# Mutating an antibody Fv against an Anopheles christyi protein

The target was an exonuclease domain-containing protein from Anopheles christyi, possibly just one domain of it.

Target sequence: MSQMSVQNLVWIDLEMTGLDVDEDRILEMACIITDSQLNIIAKGPNIIINEPDTVLDRMDSWCKDHHGKSGLIAAVKKSTYSLEQAEKDVLDFVKKYCPQRSCPMA

Starting Fv, numbered sequentially along each chain: VH: EVQLVESGGGLVQPGGSLRLSCAASGFLLFLHAIHWVRQAPGKGLEWVASIGIRSGRTSYADSVKGRFTISADTSKNTAYLQMNSLRAEDTAVYYCARVVKYPDSDTYAYDYWGQGTLVTVSS VL: DIQMTQSPSSLSASVGDRVTITCRASQSIGNYLAWYQQKPGKAPKLLIYSASSLQSGVPSRFSGSRSGTDFTLTISSLQPEDFATYYCQQLLRSYSPSTFGQGTKVEIK

All structures and outcomes here were computed rather than measured, and real binding may differ.

## 1. VH G52→R + VL Y95→R

VH G52 in CDR-H2 only grazed target D22, while VL Y95 in CDR-L3 rested against it. Modelled in complex with the target, the double-arginine variant seemed to bind about as well as the starting design, which remained the reference.

VH R52 hydrogen-bonded to the backbone of target V21 and D22, and VL R95 formed a salt bridge with D22. Losses nearby may have cancelled these gains: VH R54 lost its bond to target V21, and VH R57 its bridge to target D20.

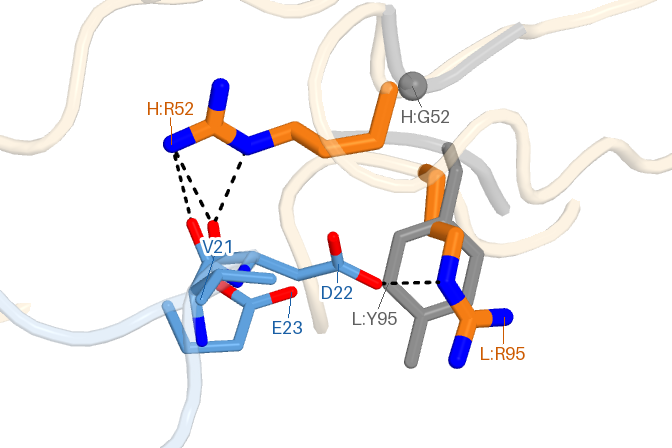
VH G52→R + VL Y95→R, with old side chains in gray, new ones in orange and target V21, D22 and E23 in blue. These views use one predicted model apiece and draw its polar contacts as dashes; some don't hold up in repeat predictions, and the text doesn't count them.

## 2. VH L28→H

VH L28 in CDR-H1 lay against V90 and L91 on a target helix, its backbone hydrogen-bonded to target E87. Under this mutation, predicted affinity fell sharply.

The complex could not be modelled reliably. Histidine is more polar than leucine and probably suited this hydrophobic patch poorly.

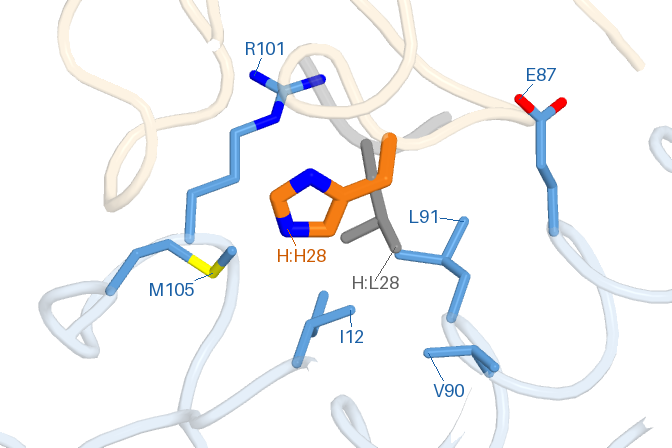
VH L28→H near target E87, V90 and L91.

## 3. VH Y108→W

VH Y108 in CDR-H3 hydrogen-bonded to target E23. If tested, the tryptophan variant would be expected to come out behind the reference.

Its placement on the target was uncertain, so contacts offered no explanation. The larger ring may have been hard to accommodate.

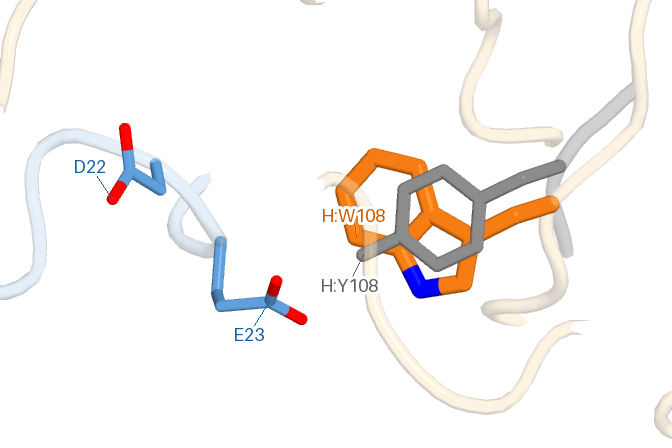
VH Y108→W beside target D22 and E23.

## 4. VH K101→V

VH K101 in CDR-H3 hydrogen-bonded to the backbone of target E23. Predicted binding with valine was roughly on par with the reference.

Valine lost that bond and merely brushed target R25, suggesting that the lysine side chain was dispensable in this design.

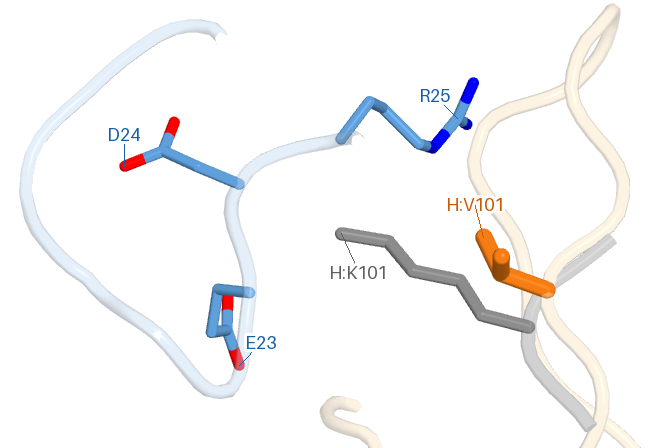
VH K101→V with target E23, D24 and R25.

## 5. VL Y95→R

VL Y95, which leaned on target D22, now became arginine on its own. The computational screen predicted essentially unchanged binding.

The arginine formed a salt bridge with target D22, but VH R57 lost its bridges to target D20 and D22, and framework VH S75 its backbone bond to target S102. The two arginines may have competed for one acidic patch.

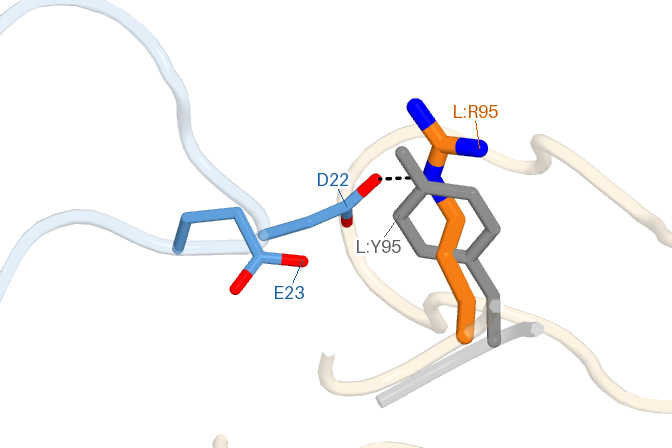
VL Y95→R beside target D22 and E23.

## 6. VL Y95→I

The same tyrosine against target D22 was next replaced by a smaller, branched hydrophobic residue. Isoleucine seemed to leave modelled affinity higher, and this variant became the reference.

VL I95 still rested on target D22, while VH R54 gained contact with target L14 and VH K101 a salt bridge with target E23. A compact, uncharged side chain may have let the neighbouring loops settle more favorably.

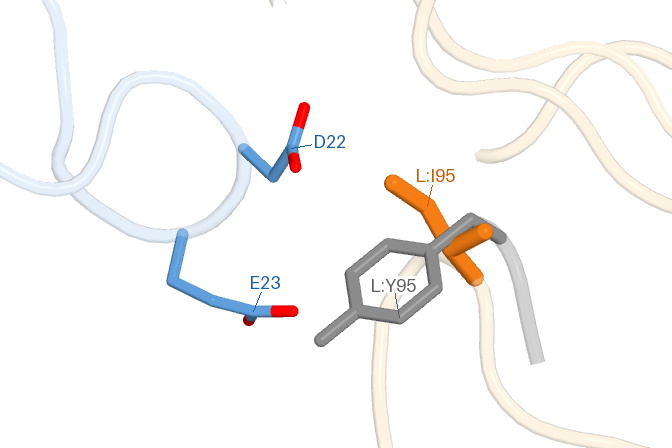
VL Y95→I beside target D22 and E23.

## 7. VH Y102→W

In the reference, VH Y102 of CDR-H3 made only glancing contact with target R25. The modelled tryptophan variant appeared little different as a binder.

Tryptophan was just as peripheral, and the bridge from VH K101 to target E23 disappeared. The larger ring apparently found no extra surface to cover.

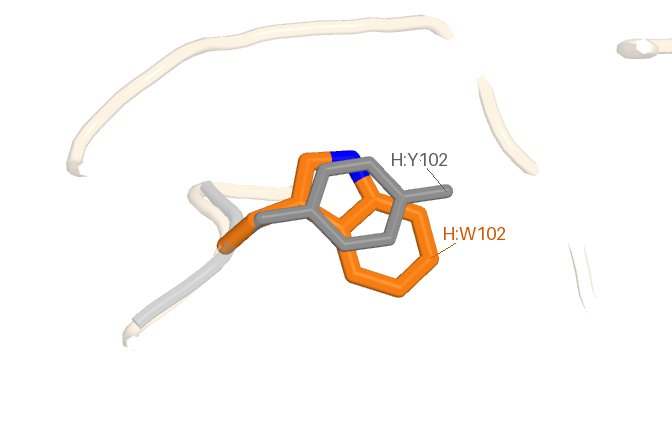
VH Y102→W, with no target residue close enough to draw.

## 8. VH H32→Y

VH H32 in CDR-H1 sat against target E87 and hydrogen-bonded to it. With tyrosine there, computed affinity moved downward.

Tyrosine made both kinds of contact too, so the contacts did not explain the decline.

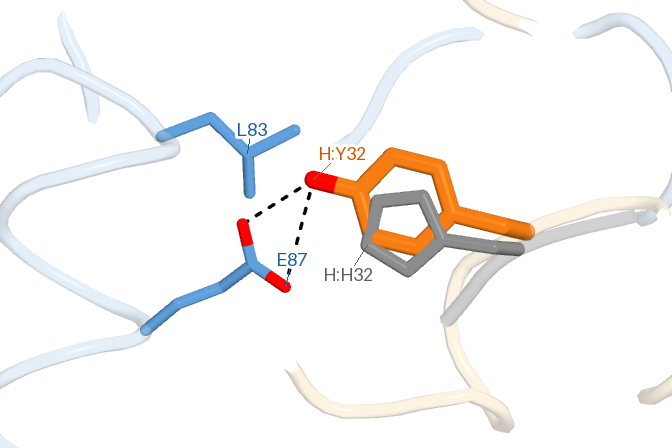
VH H32→Y near target L83 and E87.

## 9. VH F27→M + VH D104→N

VH F27 in CDR-H1 skimmed target E87 and L91, and VH D104 in CDR-H3 had no consistent partner. In a test, the pair would be expected to finish ahead of the reference, and both mutations were carried forward.

VH M27 stayed marginal, whereas VH N104 touched target P52 and hydrogen-bonded to target T54. VL R93 lost a salt bridge to target D20. The neutral amide's new contacts offered a plausible reason for the gain, but neither mutation was tried alone.

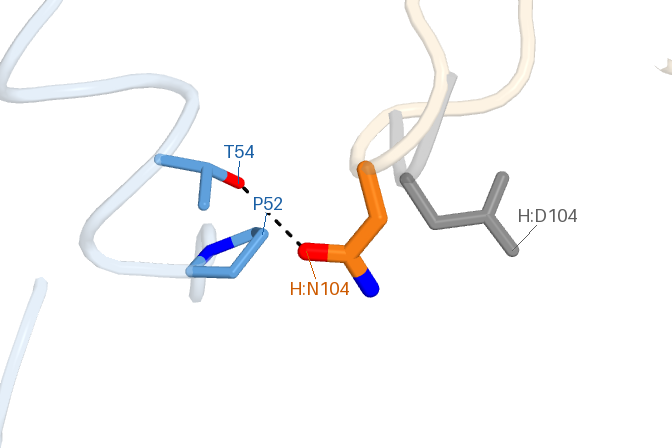
VH D104→N with target P52 and T54.

## 10. VH H32→Y

VH H32 still touched and hydrogen-bonded to target E87 when tyrosine was tried in the updated reference. Predicted binding was again worse than that of the reference.

Once more the contacts were preserved. The repeat suggested that the smaller histidine ring fitted better, for reasons the contacts did not reveal.

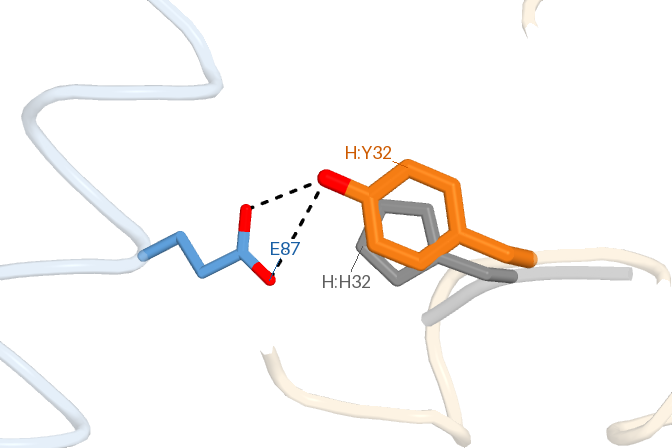
VH H32→Y beside target E87.

## 11. VH S55→Y

VH S55 in CDR-H2 hydrogen-bonded to target D22. In the screen, tyrosine was predicted to weaken binding greatly.

The ring lay against target L19 and V21, and the D22 bond was gone. VH R54 lost its hold on target V21 and VH R57 its bridge to target D20. Despite new contacts from VH L28, R54 and K101, the added bulk probably disturbed the fit around this target loop.

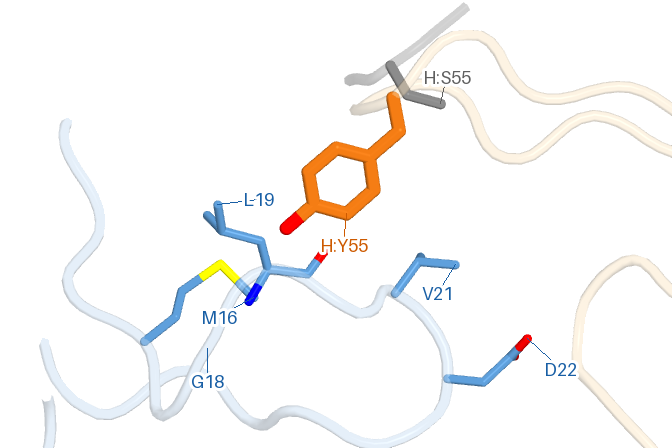
VH S55→Y near target L19, V21 and D22.

## 12. VH S55→K

The same serine, bonded to target D22, was changed to lysine. This appeared to leave predicted affinity far lower.

Lysine touched target V21 and, despite its positive charge, formed no salt bridge with D22. Together with the tyrosine result, this suggested a site suited to a short hydrogen-bonding side chain.

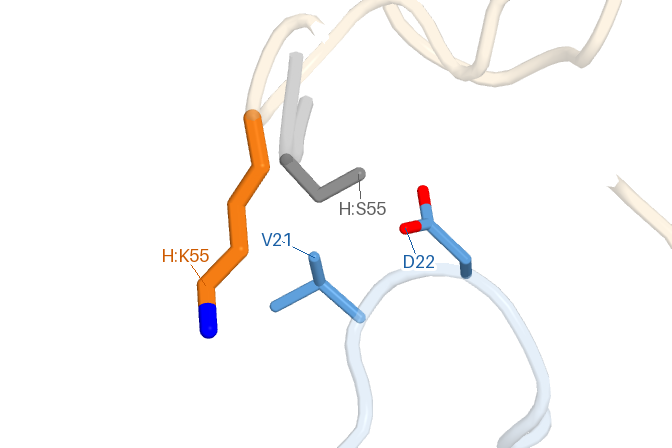
VH S55→K beside target V21 and D22.

## 13. VH F30→Y + VH D106→L

VH F30 in CDR-H1 nestled against target I12 and M105, and VH D106 in CDR-H3 formed a salt bridge with target R58. In the modelled complex, the double variant looked a much weaker binder.

The Fv sat differently, with VH Y30 against target I32, I40 and K43, and VH L106 just reaching target V21. A hydroxyl in a hydrophobic site, the lost charge pair, or both could have been responsible.

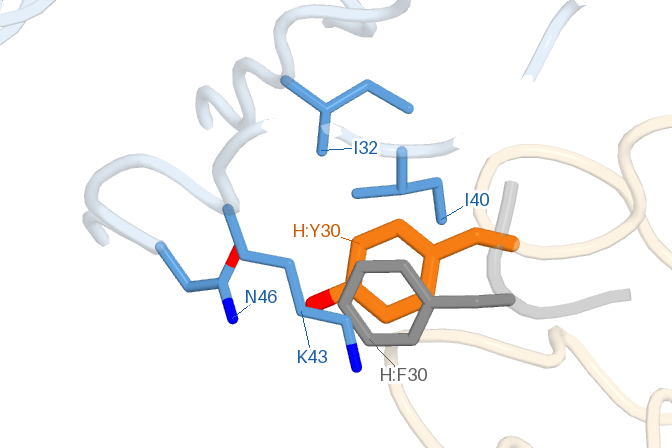
VH F30→Y near target I32, I40 and K43, with the old binder laid onto the new pose.

## 14. VH L28→D + VL S94→V

VH L28 contacted target E87, V90 and L91, while VL S94 in CDR-L3 hydrogen-bonded to target E23 and the backbone of D22. Under these mutations, predicted affinity dropped steeply.

No dependable binding arrangement emerged. Aspartate would bring a negative charge to a hydrophobic patch beside target E87, and valine would remove serine's hydroxyl. The first explanation agreed with step 2, but the effects could not be separated.

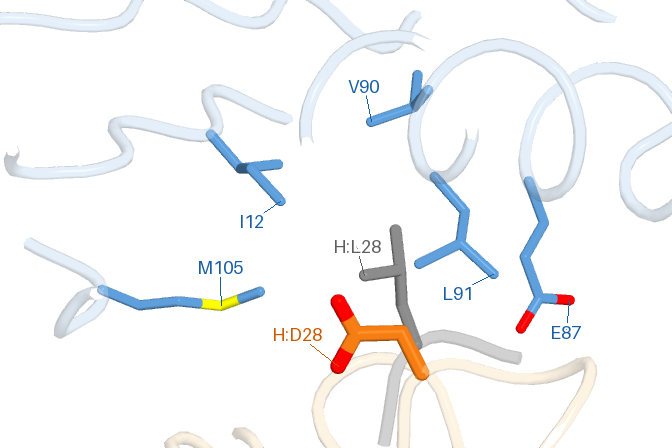
VH L28→D near target E87, V90 and L91.

## 15. VH D106→W + VH Y108→R

VH D106 paired with target R58, and VH Y108 touched and hydrogen-bonded to target E23. If tested, this variant would be expected to come out about level with the reference.

VH W106 spread over target R25, V55 and R58, and VH R108 bridged to target E23. VH K101 traded its own E23 bridge for other contacts with that loop, and VH P103 lost a backbone bond to target R58. Gains and losses may have balanced.

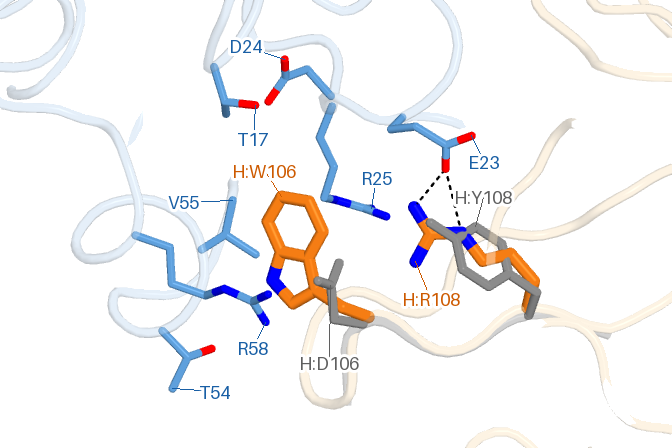
VH D106→W + VH Y108→R with target E23, R25, V55 and R58.

## 16. VH Y108→P

VH Y108, still engaged with target E23, became proline. Computed binding was better than that of the reference, and the mutation was kept.

Proline had no lasting contact with the target, but VL R93 regained its bridge to target D20 and VL I95 added a backbone hydrogen bond to target E23. Because proline restricts the backbone, it may have shaped CDR-H3 favorably, or left room that tyrosine, tryptophan and arginine did not.

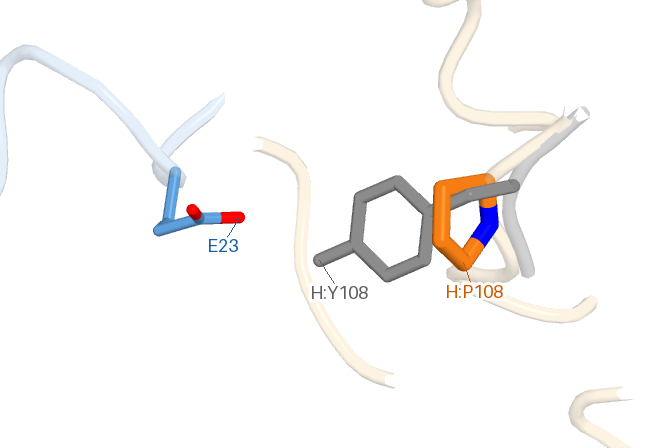
VH Y108→P near target E23.

## 17. VH K101→E

VH K101 held target E23 through a salt bridge and a bond to its backbone, and its own backbone bonded to target R25. Reversing the charge seemed to leave predicted affinity much lower.

Glutamate kept the R25 bond but put a negative charge near target E23. VH P103 and N104 lost backbone bonds to target R58, and VL R93 its bridge to target D20. Since neutral valine had been tolerated in an earlier reference, repulsion was a likelier cause than the loss of lysine alone.

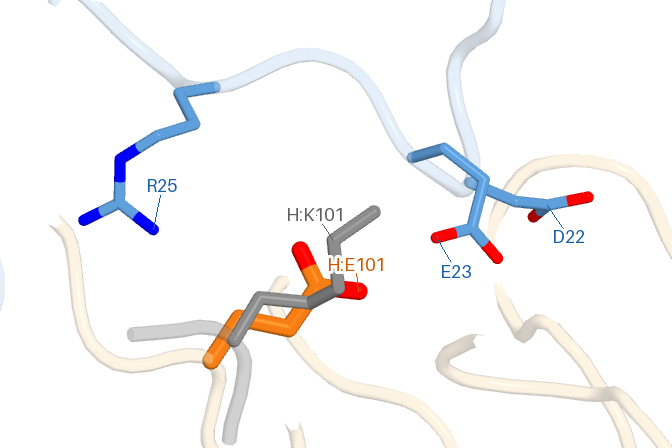
VH K101→E with target D22, E23 and R25.

## The final design

The best design came from step 16 and carried VH F27→M + VH D104→N + VH Y108→P + VL Y95→I. It was predicted to bind far better than the starting Fv, with a confidently modelled interface.

Final sequence: VH: EVQLVESGGGLVQPGGSLRLSCAASGMLLFLHAIHWVRQAPGKGLEWVASIGIRSGRTSYADSVKGRFTISADTSKNTAYLQMNSLRAEDTAVYYCARVVKYPNSDTPAYDYWGQGTLVTVSS VL: DIQMTQSPSSLSASVGDRVTITCRASQSIGNYLAWYQQKPGKAPKLLIYSASSLQSGVPSRFSGSRSGTDFTLTISSLQPEDFATYYCQQLLRSISPSTFGQGTKVEIK

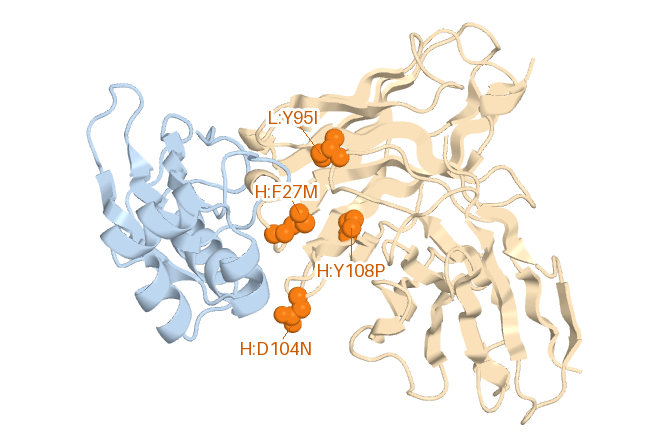
The whole final complex, with the target in pale blue, the binder in pale orange and the mutated side chains as orange spheres.

## What this target wants from a binder

The predictions favored a hydrophobic CDR-H1, with VH L28 on target V90 and L91, VH F30 on target I12 and M105, and VH L31, never varied, on target L14 and M29. Beside target E87, they preferred histidine to tyrosine at VH 32.

Around the target's acidic loop from D20 to E23, the favored design offered positive charges at VH R57, VH K101 and VL R93, and small hydroxyl side chains at VH S55 and VL S94. Extra arginines brought no net predicted gain. Compact residues at VL 95 and VH 108 did better, apparently by helping other contacts form. VH P103 and N104 extended the interface to target P52, T54 and R58, although the asparagine was introduced only together with VH M27.

The predictions argued against polar or charged residues at VH 28, long or bulky ones at VH 55, tryptophan at VH 108, and a negative charge at VH 101.